A binder at this site has to cover a patch of leucine, isoleucine and aromatic side chains without stranding the charged residues and exposed backbone around it. Burying hydrocarbon is favorable, but a polar group stripped of water needs a new partner. The target is a DeoR/GlpR family DNA-binding transcription regulator from Aeromonas, possibly a single domain of it, and the binder was a helical miniprotein of 65 residues. Nothing here was made or assayed; all structures and outcomes are computed predictions.

Target: MALINPGDIIMLDASSTCWYLAEALPDISMTVITNSFRNVLSLAVKKNIKTIAIGGEYSEKYAAFVGTIASGNISQYRVDTLFFSCAAYSKGSGVWENNEINASTKKVMLASARQKVLLADTRKENRSGIVRICQFNDVDVILTEKDENNIRQLSRYKK

Starting binder: MSPEEEMEEIVSMRRIVLAVIKRSFPPRLEDEPLEEAKARFFRELRKASDHAGFLRDFVELYFRQ

Predicted starting complex, target first:
Amino acid sequence: MALINPGDIIMLDASSTCWYLAEALPDISMTVITNSFRNVLSLAVKKNIKTIAIGGEYSEKYAAFVGTIASGNISQYRVDTLFFSCAAYSKGSGVWENNEINASTKKVMLASARQKVLLADTRKENRSGIVRICQFNDVDVILTEKDENNIRQLSRYKK
Amino acid sequence: MSPEEEMEEIVSMRRIVLAVIKRSFPPRLEDEPLEEAKARFFRELRKASDHAGFLRDFVELYFRQ
């Protein structure tokens, strides 16, 4: 099953993994919403992608727009699929971030999406962070570096 | 973080992205020779990106696996 279909509305967080995804997206009809400065630059040259930049207070550390205004703008969208990363995840304890700024933004992104796709290195598995952004069961699909060799239907998180 | 750990993270991120792209955009046409598939896929990605070096590496990884 495809994670992205022509005409879909997707949201990308400001992680480096999502930036590499933005770079690799083919120039086909879709809408991409993001608060990441780098993601906007990568996507804006793609003629068939409608890029919606979320504004707010700029964070140099994340090269991204954050804060109450950014979260308010994110909350006005309903997207088909969110691609996001995390600092840590565990089936028993949830999906985690290491700072409140990232956590606050991602919670709003998670609330805006019908399908939630976690992109995470397996080294983050079975760890916790400072702020839980969702339960593990809230994630519809997890993709790790071990899944790149599987062209067939990837395993979904059960439950 | 050591340089080795930083490299491993970059490779990991690229592999994760490859998984997303392979699952969503399987561009190989039926009975298309491999080298033609690589060339066509690169041209389609290149229309959208200024990062030709990254795209060449990405295409090679896509079709070697």
């Amino acid at each position: 099953m495809a994670l992205i279909n022509p005409g879909d509305i997707i949201m990308l967080d400001a992680s480096s993994t999502c930036w590499y995804l933005a770079e690799a997206l083919p120039d086909i009809s879709m809408t991409v919403i993001t608060n990441s400065f780098r993601n906007v630059l990568s996507l804006a040259v793609k003629k068939n992608i409608k890029t919606i930049a979320i504004g707010g207070e700029y964070s140099e550390k994340y090269a991204a727009f954050v804060g109450t205004i950014a979260s308010g703008n994110i909350s006005q969208y309903r997207v088909d699929t969110l691609f996001f990363s995390c600092a840590a995840y565990s089936k028993g304890s949830g999906v985690w971030e290491n700072n409140e700024i990232n956590a606050s933004t991602k919670k709003v992104m998670l609330a805006s999406a019908r399908q939630k796709v976690l992109l995470a290195d397996t080294r983050k598995e079975n760890r916790s962070g400072i702020v839980r952004i969702c339960q593990f069961n809230d994630v519809d699909v997890i993709l790790t570096e071990k899944d790149e060799n599987n062209i067939r239907q990837l395993s979904r998180y059960k439950k | 973080m050591s340089p080795e750990e930083e490299m491993e993270e970059i490779v990991s991120m690229r592999r994760i992205v490859l998984a997303v792209i392979k699952r969503s955009f399987p561009p190989r046409l039926e009975d298309e020779p491999l080298e033609e598939a690589k060339a066509r896929f690169f041209r389609e990605l290149r229309k959208a990106s200024d990062h030709a070096g990254f795209l060449r590496d990405f295409v090679e990884l896509y079709f070697r696996q």

Each step mutated the best design so far and was compared with it.

## Step 1: The first helix and His51

E8A/I16H/L18Q/H51N removed binder Glu8's salt bridge to target Arg123 and replaced Ile16, which nestled among target Thr17, Leu119, Ala120, Leu143, Thr144 and Glu145. Binder Leu18 had touched target Glu148, while His51 grazed target Glu23. The variant ranked worse and could not be placed reliably. A polar histidine may have suited Ile16's largely nonpolar niche poorly.

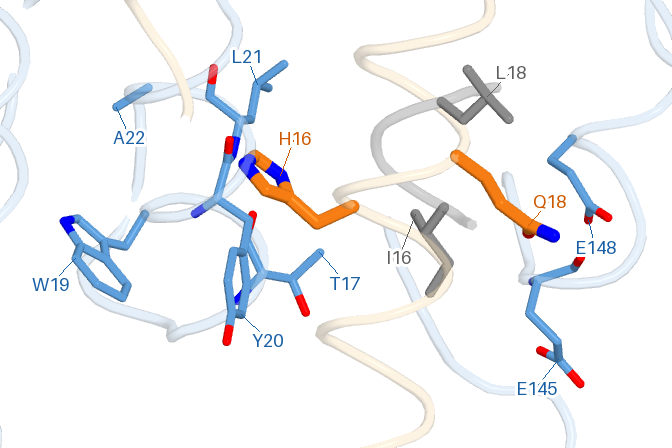
I16H and L18Q near target Thr17, Glu145 and Glu148, with old side chains gray, new ones orange and target residues blue. These views use one predicted model apiece and draw its polar contacts as dashes; some don't hold up in repeat predictions, and the text doesn't count them.

## Step 2: Two arginines

In R15S/R23W, binder Arg15 had paired with target Glu148, and Arg23 had hydrogen-bonded to the backbone of target Met1. Predicted affinity fell, with no dependable binding mode. Serine cannot form a salt bridge, and rigid tryptophan probably could not copy arginine's reach.

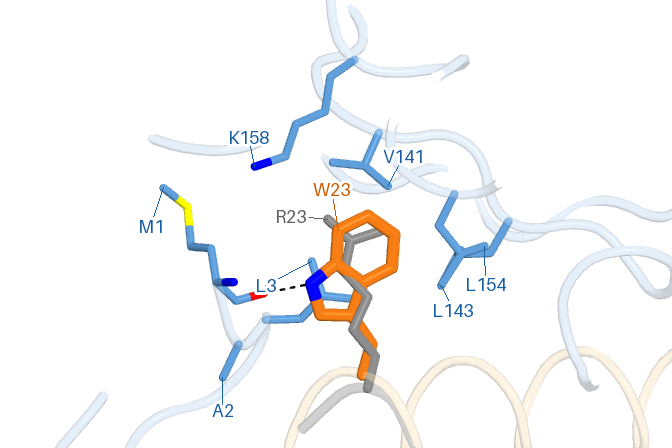
R23W near target Met1, Leu3 and Leu154.

## Step 3: Toward the first helix's end

L18K/R23M/F25Y/Q65N revisited binder Leu18 and Arg23 and changed Phe25, which lay against target Ile4, Pro26 and Ile28; Gln65 had no lasting contact. The set was predicted to be damaging, and its placement was uncertain. Methionine lacks a side-chain hydrogen-bond donor, and tyrosine may have brought a hydroxyl into greasy surroundings.

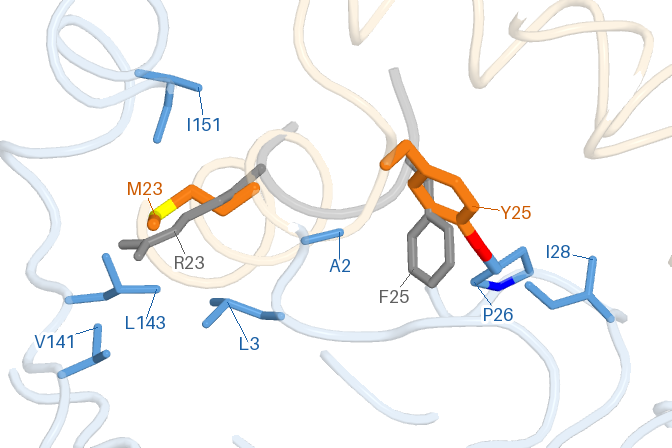
R23M and F25Y near target Leu3, Pro26 and Ile28.

## Step 4: Two valines

I16V/A48V shortened binder Ile16 in its niche and enlarged Ala48, which touched target Lys46. This pair ranked worse, leaving the complex ill-defined. Losing one carbon might have loosened the niche, though Val48 could equally have been responsible.

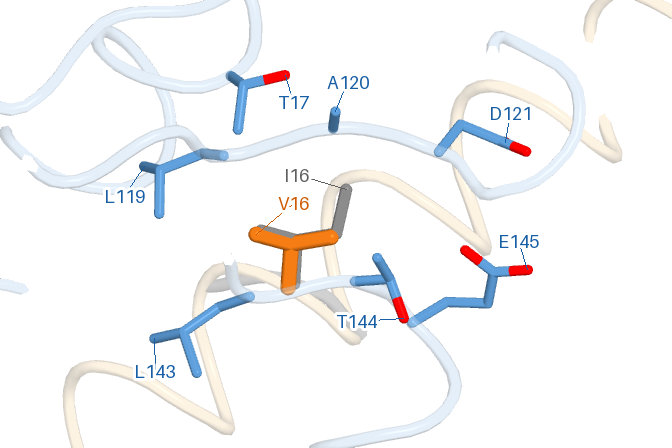
I16V among target Thr17, Leu119 and Leu143.

## Step 5: Along the first helix

S12N/A19K/I21F/S24D changed binder Ser12, hydrogen-bonded to target Asp121; Ala19, against target Asp147; Ile21, on target Leu21, Ala24 and Leu25; and Ser24, hydrogen-bonded to the backbone of target Leu3 and Ile4. The mutations were predicted to destabilize the complex, and no clear arrangement emerged. Every replacement was larger, so crowding was plausible.

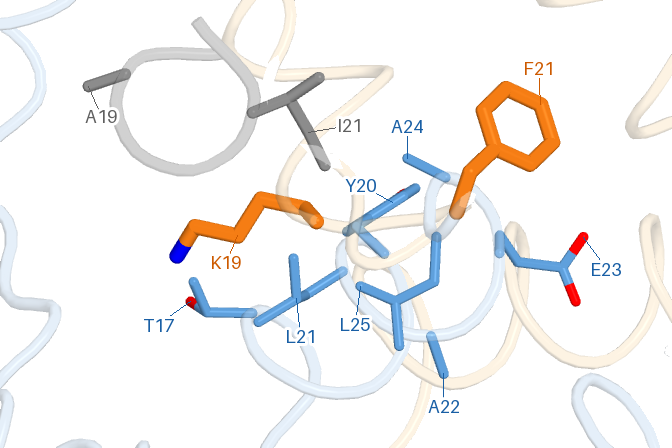
I21F and A19K, shown with target Leu21, Ala24 and Leu25.

## Step 6: Ile16 and Ser24

I16R/S24A altered both the binder's niche-filling isoleucine and its backbone-bonding serine. Predicted affinity dropped, and the binder found no convincing position. Burying a charge and deleting a hydroxyl could each have been costly.

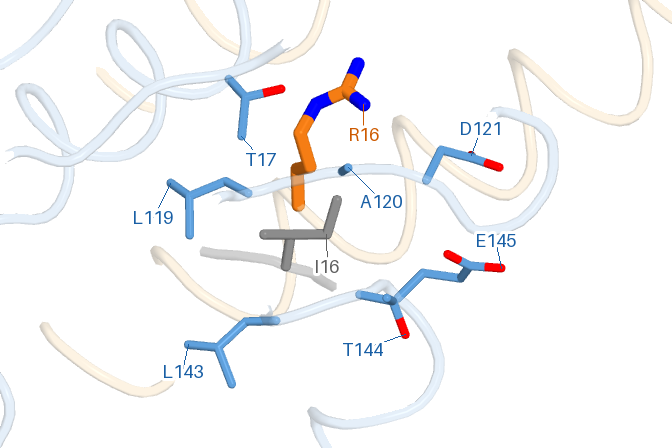
I16R among target Leu119, Leu143 and Glu145.

## Step 7: Val20 and Ser24

V20A/S24E paired another replacement of that serine with trimming binder Val20, which packed against target Leu21, Phe83, Leu119 and Leu143. The result ranked worse, without a trustworthy model of the complex. Alanine probably left this hydrophobic cluster underfilled, and glutamate cannot ordinarily donate a hydrogen bond.

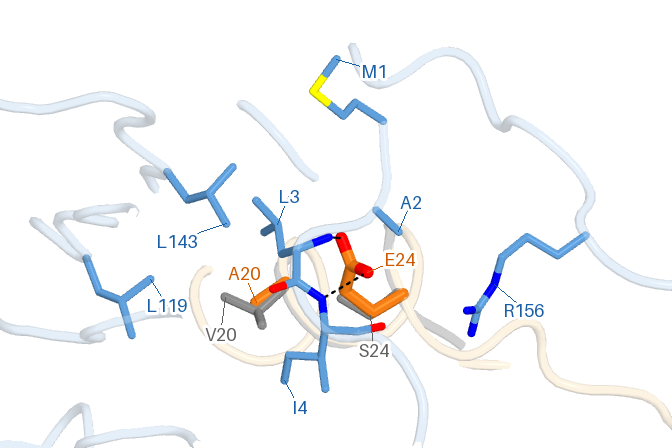
S24E and V20A near target Leu3, Ile4, Leu119 and Leu143.

## Step 8: Met13 and Ser24

Binder Met13 lay across target Ser16, Thr17 and Tyr20 before M13F/S24G, which also removed the serine side chain. The pair was predicted to be damaging, and the docking was doubtful. A ring is less adaptable than methionine, while glycine offers no hydroxyl and tends to weaken helices.

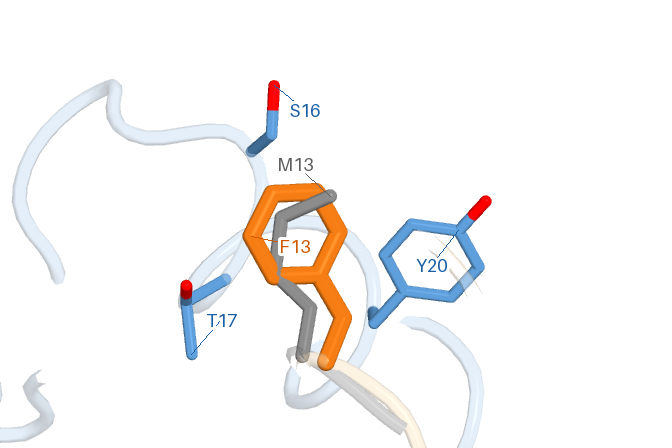
M13F beside target Ser16, Thr17 and Tyr20.

## Step 9: Around Val17

M13S/V17L/S24N/L45F changed binder Met13 and Ser24 again, along with Val17, on target Tyr20 and Leu21, and Leu45, which brushed target Ala24. Predicted affinity declined, with no secure placement. Serine may have covered too little of Met13's patch, and asparagine, although a donor, has a different reach from Ser24.

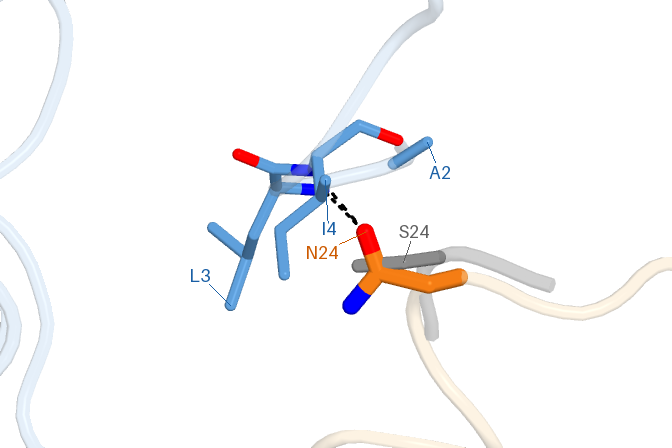
S24N beside target Ala2, Leu3 and Ile4.

## Step 10: Salt bridges and packing

E8L/R15I/I16L/F54N removed the binder's salt bridges to target Arg123 and Glu148, reshaped Ile16, and replaced Phe54, which rested on target Tyr20 and Glu23. The complex was predicted to be destabilized, its geometry unresolved. With charge pairs and aromatic packing removed together, the effect of Leu16 itself remained unknown.

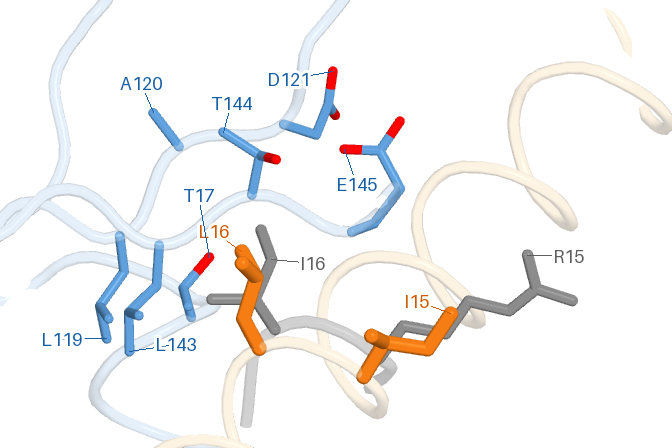
I16L and R15I near target Leu119, Leu143 and Glu145.

## Step 11: Val17 and Ser24

V17F/S24Q enlarged binder Val17, on target Tyr20 and Leu21, and the backbone-bonding Ser24. The variant ranked worse, again without a credible binding mode. Either may have been too bulky; Ser24 was never mutated alone, so its importance remained an inference.

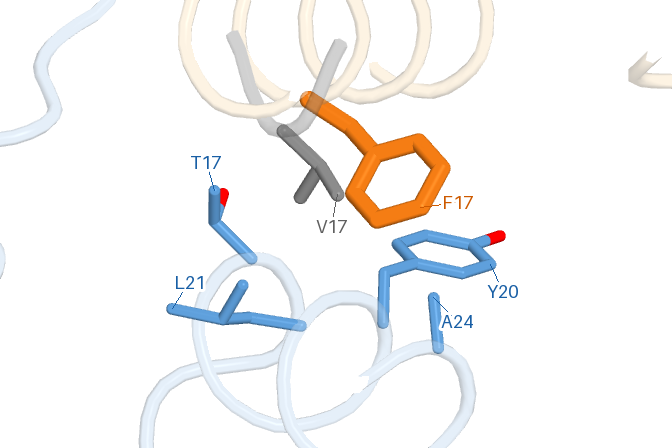
V17F beside target Tyr20 and Leu21.

## Step 12: Beside target Ala24

I21T/F58R replaced binder Ile21 and Phe58, both of which touched target Ala24. Predicted affinity went down, and the binder's position was unclear. Polar side chains probably made poor partners for this nonpolar surface. The starting design remained the best so far.

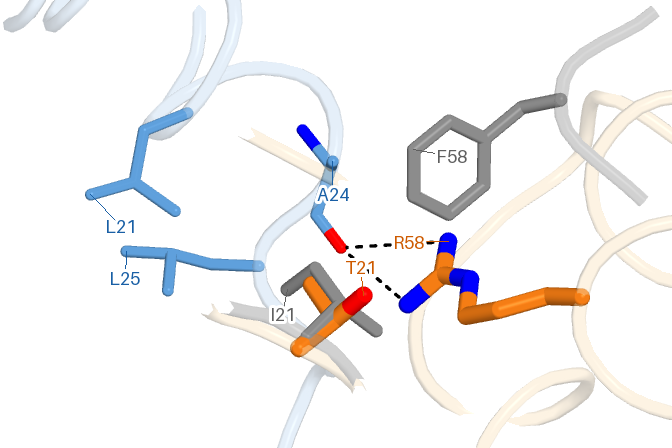
I21T and F58R near target Leu21, Ala24 and Leu25.

## Step 13: Two loop residues

E30D/S49E changed binder Glu30, which had no steady contact, and Ser49, which grazed target Glu23. The pair ranked better and was carried forward. Neither new residue engaged the target further, but binder Ala19 now packed against target Leu143, and binder Leu55 against target Glu23. The benefit may have come indirectly, through how the helices sat.

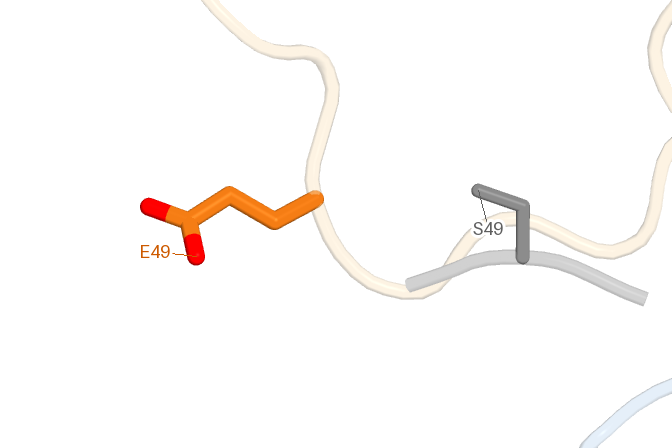
S49E, with no target residue near enough to draw.

## Step 14: Arg14 and Leu61

R14A/L61Y replaced two binder residues without persistent target contacts. Predicted affinity rose sharply, and this became the best design so far. The new residues also stayed clear of the target. Elsewhere, binder Ile10 reached target Tyr20, Ala52 met target Trp19, and Lys38 formed a salt bridge with target Glu148, while binder Ile21 lost its packing. Alanine favors helices and tyrosine might have adjusted the fold, but neither explanation was isolated.

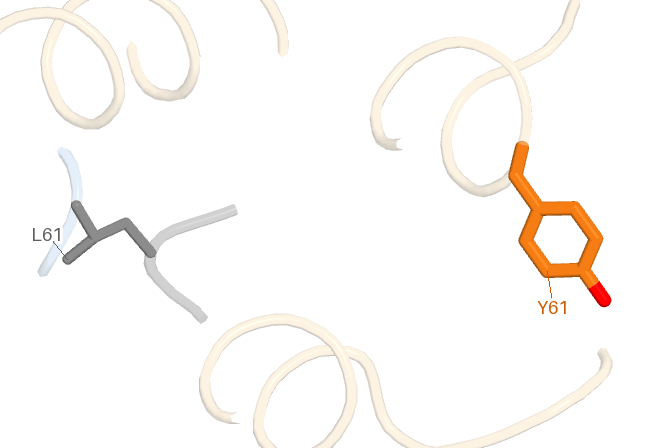
L61Y, with no target residue near enough to draw.

## Step 15: Away from the interface

P26A/D31L/K47E/E60Q changed four binder residues, none in steady contact with the target. The set was predicted to be advantageous and was kept. These positions stayed unengaged, but binder Ile21 regained target Ala24 and Leu25. Binder Arg56 and Val59 left target Ala24, and binder Glu35 came near the like-charged target Glu148. Such mixed changes did not clearly explain the gain.

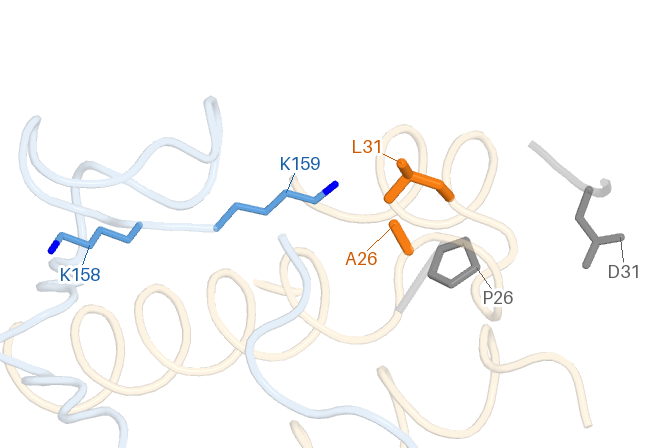
P26A and D31L, shown with target Lys158 and Lys159.

## Step 16: Arg28 and Phe63

Before R28K/F63L, binder Arg28 skimmed target Pro6 and Ile28, and Phe63 covered target Pro26 and Ile28. The variant ranked worse and was set aside. Lys28 made no steady contact, and Leu63 kept only target Pro26, suggesting that a ring spanned this patch better. Among other shifts, binder Ile21 lost target Ala24 and Leu25.

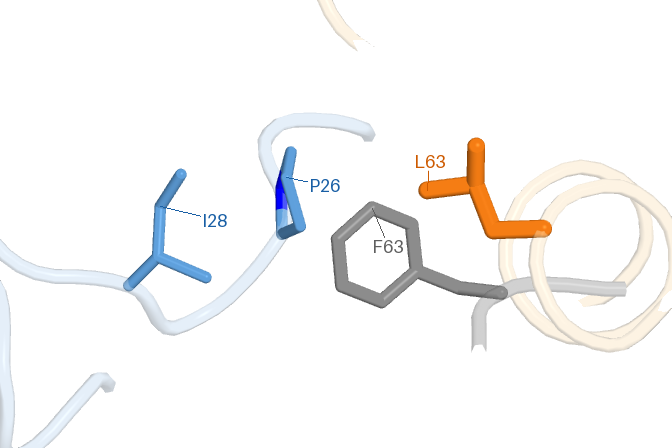
F63L beside target Pro26 and Ile28.

## Step 17: His51 and Phe63

H51P/F63Y changed binder His51, by now packed on target Tyr20, and the same phenylalanine. The pair was predicted to be tolerated, with no clear gain, and was not kept. Pro51 still touched target Tyr20, and Tyr63 retained both target Pro26 and Ile28, consistent with an aromatic ring suiting that spot.

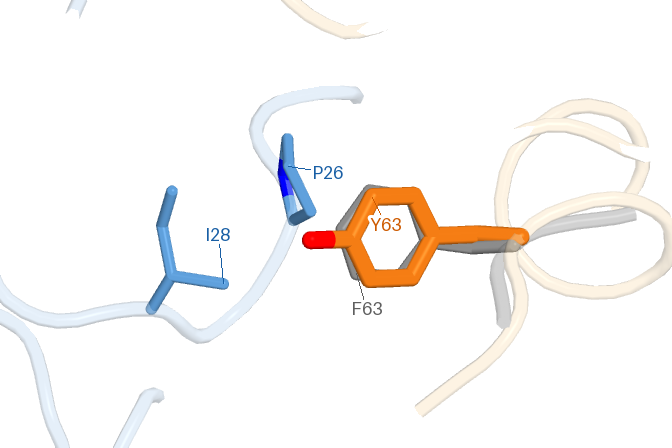
F63Y beside target Pro26 and Ile28.

## Step 18: Val17 and Lys22

V17I/K22I extended binder Val17, on target Tyr20 and Leu21, and replaced Lys22, which held target Glu148 through a salt bridge and a backbone hydrogen bond. Predicted affinity was about unchanged, so the best design so far stood. Ile17 additionally reached target Thr17, which binder Ile16 lost, and Ile22 packed on target Ile151 and Leu154. New hydrophobic contact may have offset the lost polar bonds.

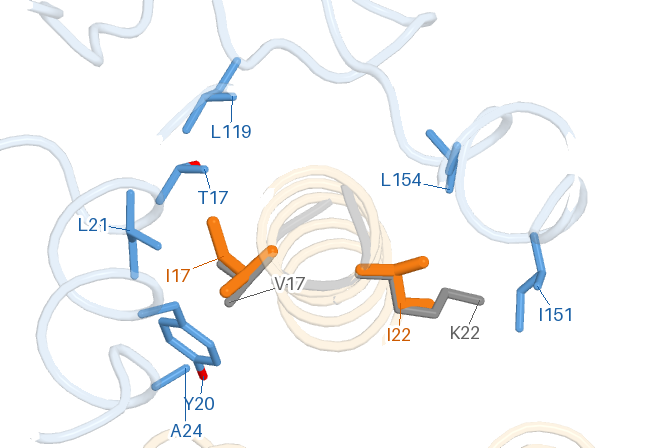
V17I and K22I near target Thr17, Tyr20, Ile151 and Leu154.

## What the predictions favor

The best design overall came from step 15 and carried R14A/P26A/E30D/D31L/K47E/S49E/E60Q/L61Y. It ranked far better than the start, with a confidently modelled interface.

Final binder: MSPEEEMEEIVSMARIVLAVIKRSFAPRLDLEPLEEAKARFFRELREAEDHAGFLRDFVQYYFRQ

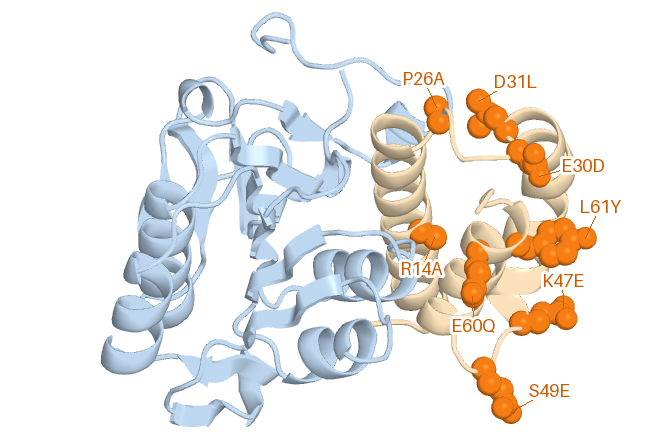
The final complex, with the target pale blue, the binder pale orange and side chains that differ from the start as orange spheres.

The predictions favored preserving the first helix's binding face, although combined mutations left each position's share uncertain. At its center, binder Ile16 and Val20 supplied branched hydrocarbon around target Leu119. Binder Met13 and Val17 covered target Tyr20, with isoleucine apparently acceptable at 17, and binder Ile21 met target Ala24 and Leu25. Aromatic rings at binder positions 25 and 63 suited target Pro26 and Ile28.

Around the rim, the models favored small hydroxyls at binder 12 and 24, for target Asp121 and the Ile4 backbone, and arginine at binder 23 for the target Met1 backbone. Positive charges at binder 15, 22 and 38 faced target Glu148, though Lys22 appeared replaceable.

The predictions argued against shrinking the central hydrophobic residues, making them polar, crowding them with rings or replacing binder Ser24. The predicted gains all came from mutations at positions with little or no target contact, which left those central side chains in place.